Q: The target is the L1 transposable element RRM domain-containing protein from Cypriniformes, possibly just one domain of it.

Target sequence: MYSSTNMSKMEKRKERSDNVIDSSMDVHDYAASASNECDYSTTPLPDTPSKPPAQKKGKILNSDELADSAIISTLSALINNRSDALEGMISANAIKIEELKQTIDFVCAEVKDLQKNVKDVNVRLKAQERLGGANETRISDLERYSRRWNLRLFGVPETYKENIRSEVIRVCGETYPEARSKYPDAVDSVHRLGKGGDNTRPRAIIMQFTSRVVRDALWKAAKKSQFLKNNNLRFAEDLTSSDRERRRILWPKVKEARAAGKSAYYIGARAFIDGIEISP

Starting binder: MELTDQQIDMFIEMGIDYYQKDSISQFTDEQIEQMADQIGVDFWPDEPDEGARAVAAAFRRARAAS

Predicted complex (target, then binder):
Amino acid sequence: MYSSTNMSKMEKRKERSDNVIDSSMDVHDYAASASNECDYSTTPLPDTPSKPPAQKKGKILNSDELADSAIISTLSALINNRSDALEGMISANAIKIEELKQTIDFVCAEVKDLQKNVKDVNVRLKAQERLGGANETRISDLERYSRRWNLRLFGVPETYKENIRSEVIRVCGETYPEARSKYPDAVDSVHRLGKGGDNTRPRAIIMQFTSRVVRDALWKAAKKSQFLKNNNLRFAEDLTSSDRERRRILWPKVKEARAAGKSAYYIGARAFIDGIEISP
Amino acid sequence: MELTDQQIDMFIEMGIDYYQKDSISQFTDEQIEQMADQIGVDFWPDEPDEGARAVAAAFRRARAAS
């Protein structure tokens, strides 16, 4: 990369003084003739004497000498006027180039500042994404914890003006008779889930227990209950939307494992294949 | 395997509640397969694949009829 020398020389020569053009059309070859615009101008005129020469009386310039002197004077004026105009244009361009350089320097500084700000914003964005992820996990954990007192019940027919609480207490007592006397107090709140007015199928019932011990015993008993099977009823855990989404993400692996004859099941948001927890 | 109408209604109710839908017509094929597999494992642990196929078929018939 040995072209850089040419660039250095070019910049140094741009700082040359402007007074060279005035009196020296016989300029040494400073490469001032690098300006090709002077090609059609004739050479400079000779210096004019400060006083007339001592003529031997009566030396009268003939019409040819006067005409030659006038031509030289006219051409000299034309050359000087064009040279001055070119100097003015070069000077004006030099000023514009300097203003452009200053503007470019300012813009480059602003670009560097913007690049720094973008980098900082990206760092802060990444930190906020991490915090958002951690907060979502905490919210899901709290939501899951609060739902540990709940069960869902499916298959209970809807009737006009039904007493859902009485029916739920009856179903709980038939599912696990050992705790039958506890359910009137242990079942805190009960209601149908979903939008009302759709009577095509019975909506799920959600119940909240006052005691997790009572809820857990019922849940365990429900898995083996012949009463539930005979009456087409089903208890289920109150899964969070996060738990359901996690199961959806894990489903392809669970499906493949079951097709291969392996034991695959869910516990909450987690899936297990042959007793080993899997990840997406 | 033959499913009773009551079983089919309960399984559709479970799916509607699980996916927070208004009707079975809104189930995607993936949702049908996933829900049917979970029901198969839960209700027929000895023959979960046969149960899952029966439930999935019932879901597809119900979706097509709605």
């Amino acid at each position: 990369m040995y072209s850089s020398t040419n660039m250095s020389k070019m910049e140094k020569r741009k700082e040359r003084s402007d007074n060279v053009i005035d009196s020296s059309m016989d300029v040494h070859d400073y490469a001032a003739s690098a300006s090709n615009e002077c090609d059609y101008s004739t050479t400079p005129l000779p210096d004019t004497p400060s006083k007339p020469p001592a003529q031997k009386k009566g030396k009268i310039l003939n019409s040819d000498e006067l005409a030659d002197s006038a031509i030289i004077s006219t051409l000299s004026a034309l050359i000087n006027n064009r040279s001055d105009a070119l100097e003015g244009m070069i000077s004006a361009n030099a000023i514009k180039i300097e203003e452009l350089k200053q503007t470019i320097d300012f813009v480059c500084a602003e670009v560097k500042d913007l690049q720094k700000n973008v980098k900082d914003v990206n760092v802060r964005l990444k930190a906020q994404e991490r915090l958002g992820g951690a907060n979502e996990t905490r919210i899901s954990d709290l939501e899951r914890y609060s739902r540990r007192w709940n069960l869902r019940l499916f298959g209970v027919p809807e009737t006009y003006k039904e007493n859902i609480r009485s029916e739920v207490i009856r179903v709980c007592g038939e599912t696990y008779p050992e705790a039958r006397s506890k359910y009137p107090d242990a079942v805190d709140s009960v209601h149908r889930l979903g939008k009302g007015g759709d009577n095509t199928r019975p909506r799920a019932i959600i119940m909240q227990f006052t005691s997790r011990v009572v809820r857990d015993a019922l849940w365990k008993a429900a898995k083996k209950s012949q009463f539930l099977k005979n009456n087409n009823l089903r208890f289920a855990e109150d899964l969070t939307s996060s738990d359901r989404e996690r199961r959806r993400i894990l489903w392809p692996k669970v499906k493949e494992a079951r097709a291969a004859g392996k034991s695959a099941y869910y516990i909450g948001a987690r899936a297990f294949i042959d007793g080993i927890e899997i990840s997406p | 395997m033959e499913l009773t109408d009551q079983q089919i209604d309960m399984f559709i109710e479970m799916g509607i509640d699980y996916y927070q839908k208004d009707s079975i017509s809104q189930f995607t094929d993936e949702q049908i397969e996933q829900m049917a597999d979970q029901i198969g494992v839960d209700f027929w642990p000895d023959e979960p694949d046969e149960g899952a196929r029966a439930v999935a078929a019932a879901f597809r018939r119900a979706r097509a009829a709605s």

A: All structures and binding outcomes here come from a model's predictions, not from laboratory measurements.

Q: What does the binder mutation Ile12Tyr do?

A: Ile12, in helix 1, rests against the target's Arg201. With tyrosine, predicted binding is stronger, and this design becomes the baseline. Tyr12 only grazes Arg201, and the binder's Asp17 loses contact with the target's Ala204, so the contacts don't explain the gain.

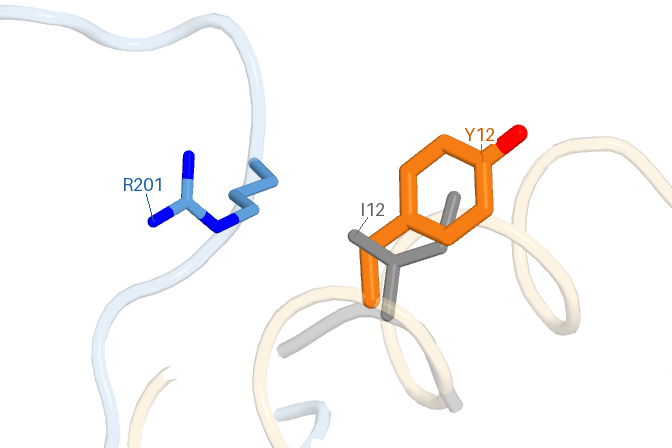
Ile12Tyr beside the target's Arg201, with the old side chain gray, the new one orange and target residues blue. Here and below, any dashes link polar atoms that lie close in one sampled model; only those that persist from model to model count as bonds in the text.

Q: And Ile16Val, a turn further along?

A: Ile16 just brushes the target's Arg201. The design is far less likely to bind, by the model, which cannot place it reliably. Valine is smaller and less suited to helices, so it may unsettle helix 1.

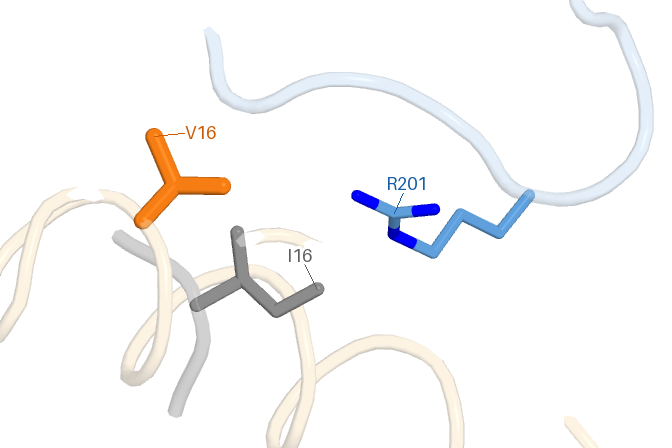
Ile16Val laid onto the baseline's pose, with the target's Arg201.

Q: What about Met10Glu, Glu33Asp and Phe43Gln together?

A: Met10, in helix 1, nestles among the target's Phe154, Gly155, Asn232 and Leu233. In helix 2, Glu33 forms a salt bridge with the target's Lys255, and Phe43 lies against its Arg234. The combination greatly underperforms in silico, with no dependable pose. Burying a charge in Met10's partly hydrophobic site is a plausible cause, though no mutation is isolated.

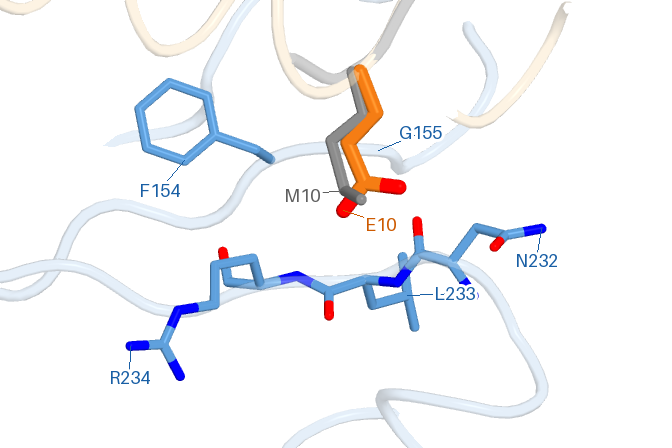
Met10Glu on the baseline's pose, with the target's Phe154, Gly155, Asn232, Leu233 and Arg234.

Q: How do Met14Glu and Phe43Asp fare?

A: Met14, in helix 1, touches the target's Phe154 and shares its Arg234 with the binder's Phe43. The pair is predicted to diminish binding. Both acids form salt bridges with Arg234, and the binder's Phe11 now reaches it too, but the binder's Glu13 loses its hydrogen bond to the target's Ala204 backbone. The bridges may not repay the loss of nonpolar bulk and the cost of stripping water from the acids.

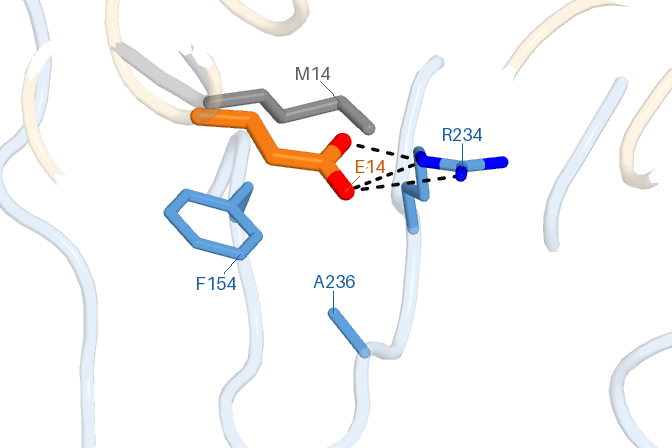
Met14Glu with the target's Phe154, Arg234 and Ala236.

Q: What happens with Tyr12Ile, Gln38Asn and Phe43Met?

A: Tyr12 skims the target's Arg201, and Phe43 leans on its Arg234. Gln38, in helix 2, hydrogen-bonds to the target's Arg247 and touches its Tyr266. This design is superior by the score and becomes the baseline.

The restored Ile12 sits against Arg201, and Asn38 hydrogen-bonds to the target's Arg258 instead. Met43 keeps the Arg234 contact and adds a backbone hydrogen bond to the target's Lys229. The binder's Glu13 loses its bond to the target's Ala204, and the binder's Asp37 fits less closely against Arg258. Flexible methionine may suit arginine's nonpolar stem, but the credit belongs to the set.

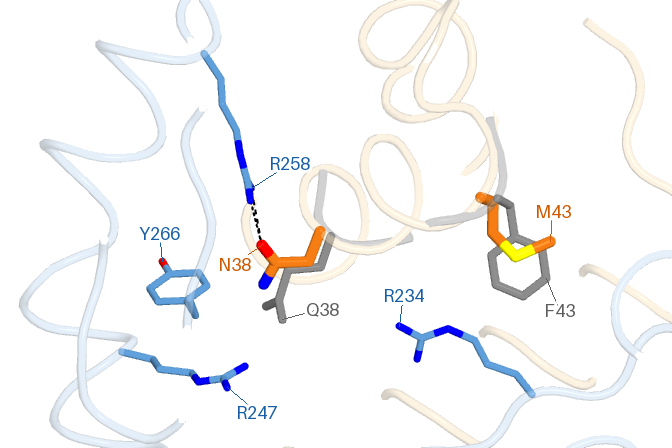
Phe43Met and Gln38Asn with the target's Arg234, Arg247, Arg258 and Tyr266.

Q: And Gln7Leu, Asp37Asn and Asn38Tyr?

A: Gln7, in helix 1, hardly reaches the target's Asn232. Asp37 lies against the target's Trp251 and forms a salt bridge with its Arg258, which is also Asn38's partner. Predicted binding is much weaker, and the binder's placement is uncertain. Removing the charge and adding a bulky ring next door may disrupt the hold on Arg258.

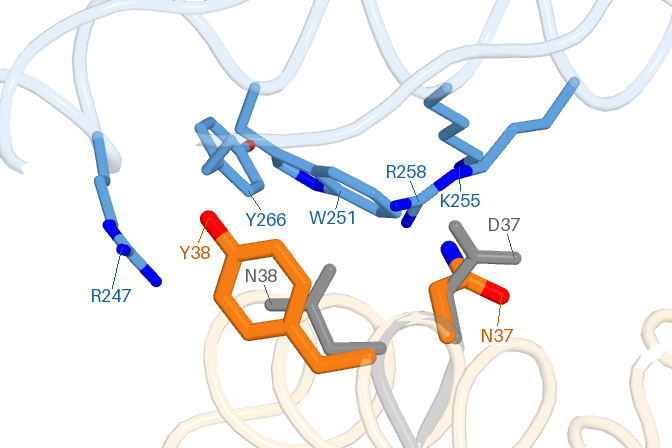
Asn38Tyr and Asp37Asn on the baseline's pose, near the target's Trp251, Arg258 and Tyr266.

Q: What comes of Ile16Asn, Tyr18Arg and Glu30Gln?

A: Tyr18, in helix 1, rests on the target's Arg244 and hydrogen-bonds to it through the backbone. Ile16 grazes the target's Arg201, while Glu30, in helix 2, grazes its Arg248 and Trp251. The design is far inferior by the score, and no trustworthy complex emerges. A more positive binder probably suits this arginine-rich surface poorly, and losing hydrophobic Ile16 could also hurt.

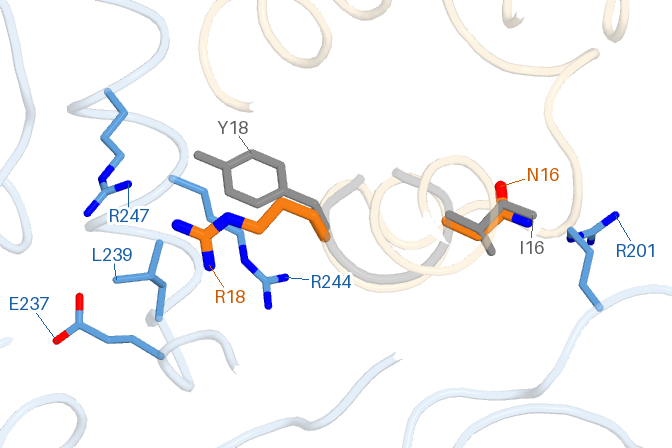
Tyr18Arg and Ile16Asn on the baseline's pose, near the target's Arg201, Leu239 and Arg244.

Q: What about Glu2Lys?

A: Glu2 sits in a loop, with no lasting target contact. Predicted binding is about the same, so the baseline stays. Lys2 finds no steady partner either, suggesting that charge matters little this far from the interface.

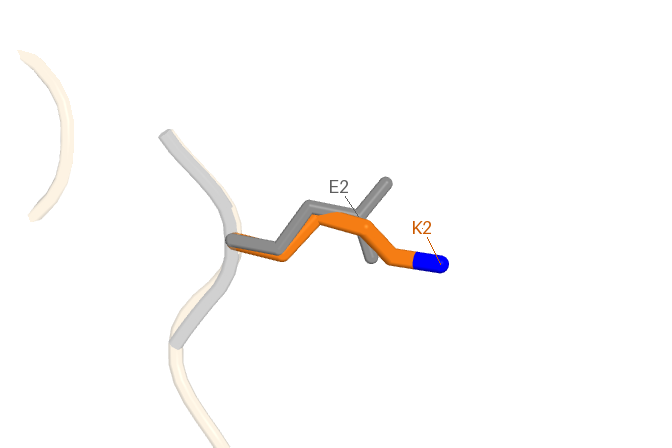
Glu2Lys, with no target residue close enough to draw.

Q: And Met35Gln?

A: Met35, in helix 2, also lacks a steady target contact. The mutation is predicted to diminish binding sharply, leaving the pose unresolved. Interface contacts don't explain this; methionine may support the binder's own hydrophobic core.

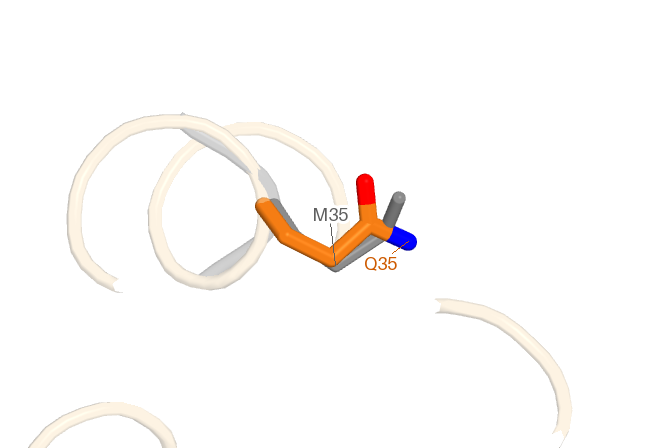
Met35Gln on the baseline's pose, with no target residue nearby.

Q: How does Glu30Gln do alongside Asp42Glu?

A: Glu30 lightly touches the target's Arg248 and Trp251. Asp42, in helix 2, presses against the target's Arg234 in a salt bridge. By the model, this design is much less likely to bind, and its position is unclear. Glutamate keeps the charge at 42 but may be too long, or the lost charge at 30 may be responsible.

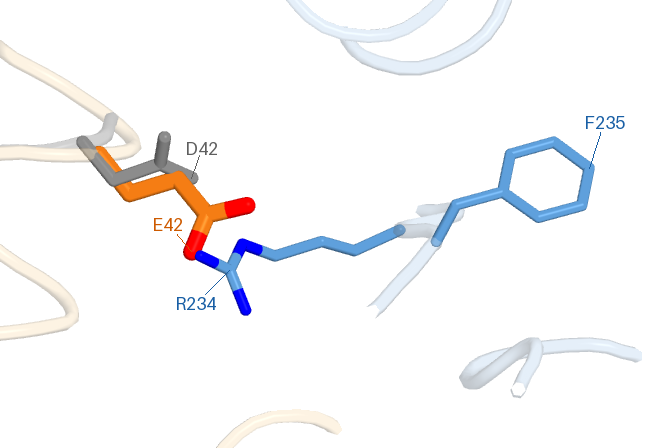
Asp42Glu on the baseline's pose, with the target's Arg234 and Phe235.

Q: What does Val41Ala do?

A: Val41, in helix 2, sits against the target's Arg258. Alanine underperforms by a wide margin in silico, giving no reliable arrangement. Although it favors helices, it is probably too small to replace valine's packing.

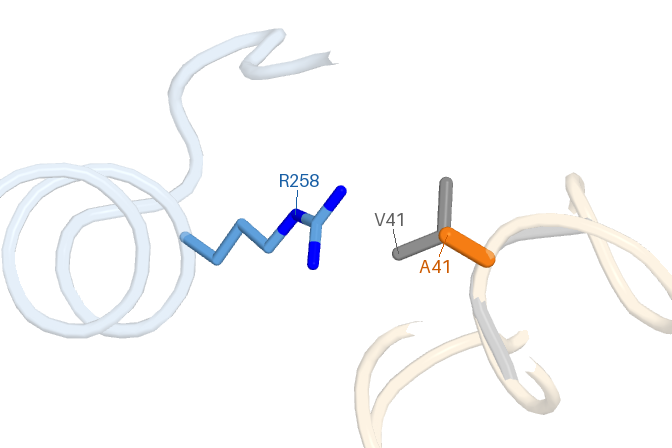
Val41Ala on the baseline's pose, with the target's Arg258.

Q: And Ile24Pro?

A: Ile24 is a loop residue without a persistent target contact. Predicted binding is far weaker, and the model cannot settle on a pose. The contacts offer no explanation, but proline's constrained backbone might distort the link between the helices.

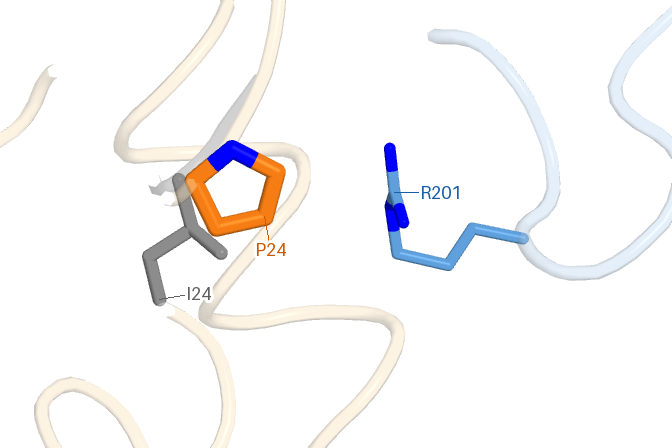
Ile24Pro on the baseline's pose, with the target's Arg201.

Q: What about Asp9Phe with Gln20Glu?

A: Asp9, in helix 1, lies against the target's Arg201, and Gln20, in the loop, skims its Arg152 and Arg244. The pair is predicted to boost binding and joins the baseline.

Phe9 covers the target's Thr200 and Arg201, and the binder's Glu13 now meets Arg201 as well. Glu20 hydrogen-bonds to the target's Ser241 and settles against Arg244 in a salt bridge. The broad ring, the new charge pair or both could account for the gain.

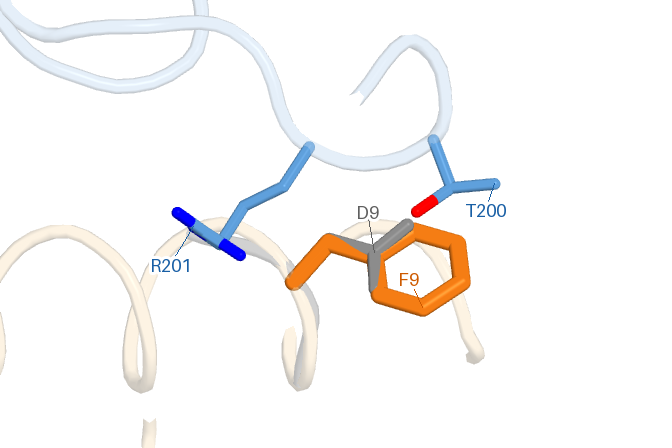
Asp9Phe with the target's Thr200 and Arg201.

Q: How do Phe9Asp, Ser25Ala and Met35Gln fare?

A: Phe9 rests on the target's Thr200 and Arg201, while neither Ser25, in the loop, nor Met35 touches the target steadily. The design is greatly inferior by the score. The binder adopts a different pose, with Asp9 and Ala25 lacking steady contacts and Gln35 hydrogen-bonding to the target's Leu233 backbone. Met35Gln is a suspect, given its effect alone, though losing the ring may contribute.

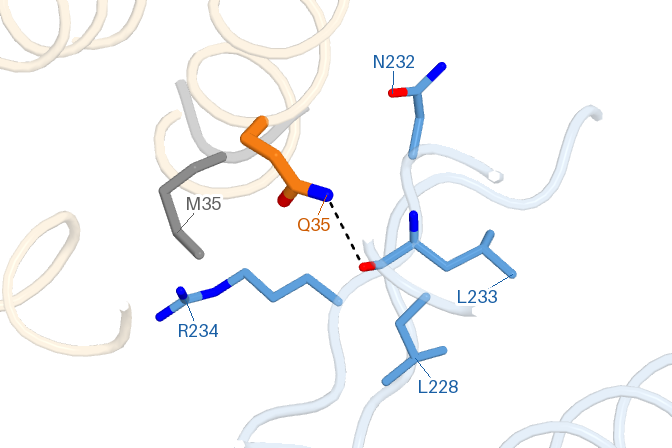
Met35Gln, with the old binder laid onto the new pose, near the target's Leu228, Asn232, Leu233 and Arg234.

Q: Which design is best overall?

A: The one carrying Asp9Phe, Gln20Glu, Gln38Asn and Phe43Met. It far outperforms the start in silico, with a confidently predicted interface.

Final binder: MELTDQQIFMFIEMGIDYYEKDSISQFTDEQIEQMADNIGVDMWPDEPDEGARAVAAAFRRARAAS

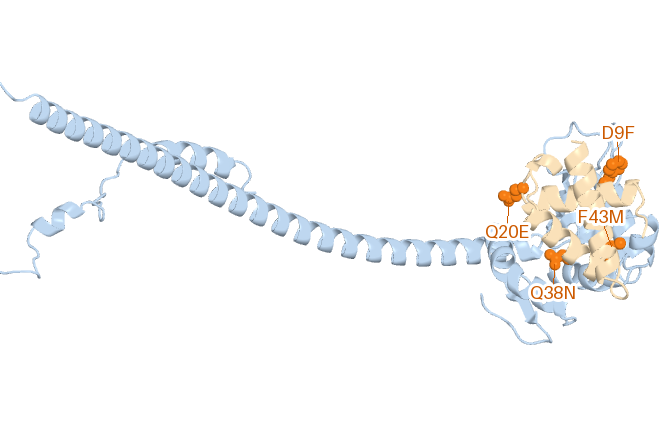
The final complex, with the target pale blue, the binder pale orange and side chains that differ from the start as orange spheres.

Q: What does this target want from a binder?

A: The predictions favor well-placed acids facing its basic residues. The binder's Glu13, Asp17 and Glu20 pair with the target's Arg201, Arg152 and Arg244, respectively. Likewise, the binder's Glu33, Asp37 and Asp42 pair with the target's Lys255, Arg258 and Arg234. Amides add hydrogen bonds, from Gln6 to the target's Asn232 and from Asn38 to its Arg258.

They also favor nonpolar cover: Met10 and Met14 on the target's Phe154, Phe9 and Ile12 on its Arg201, Val41 on its Arg258, and Met43 on its Arg234. Many of these preferences rest on modelled contacts or grouped mutations.

Designs with acids at binder positions 10, 14 and 43, or neutral amides at 30 and 37, have weaker predicted binding, though always alongside other changes. The clearest things to avoid are shrinking the binder's Ile16 or Val41, putting proline at 24, and putting glutamine at 35. Even residues with little target contact may hold the binder in shape.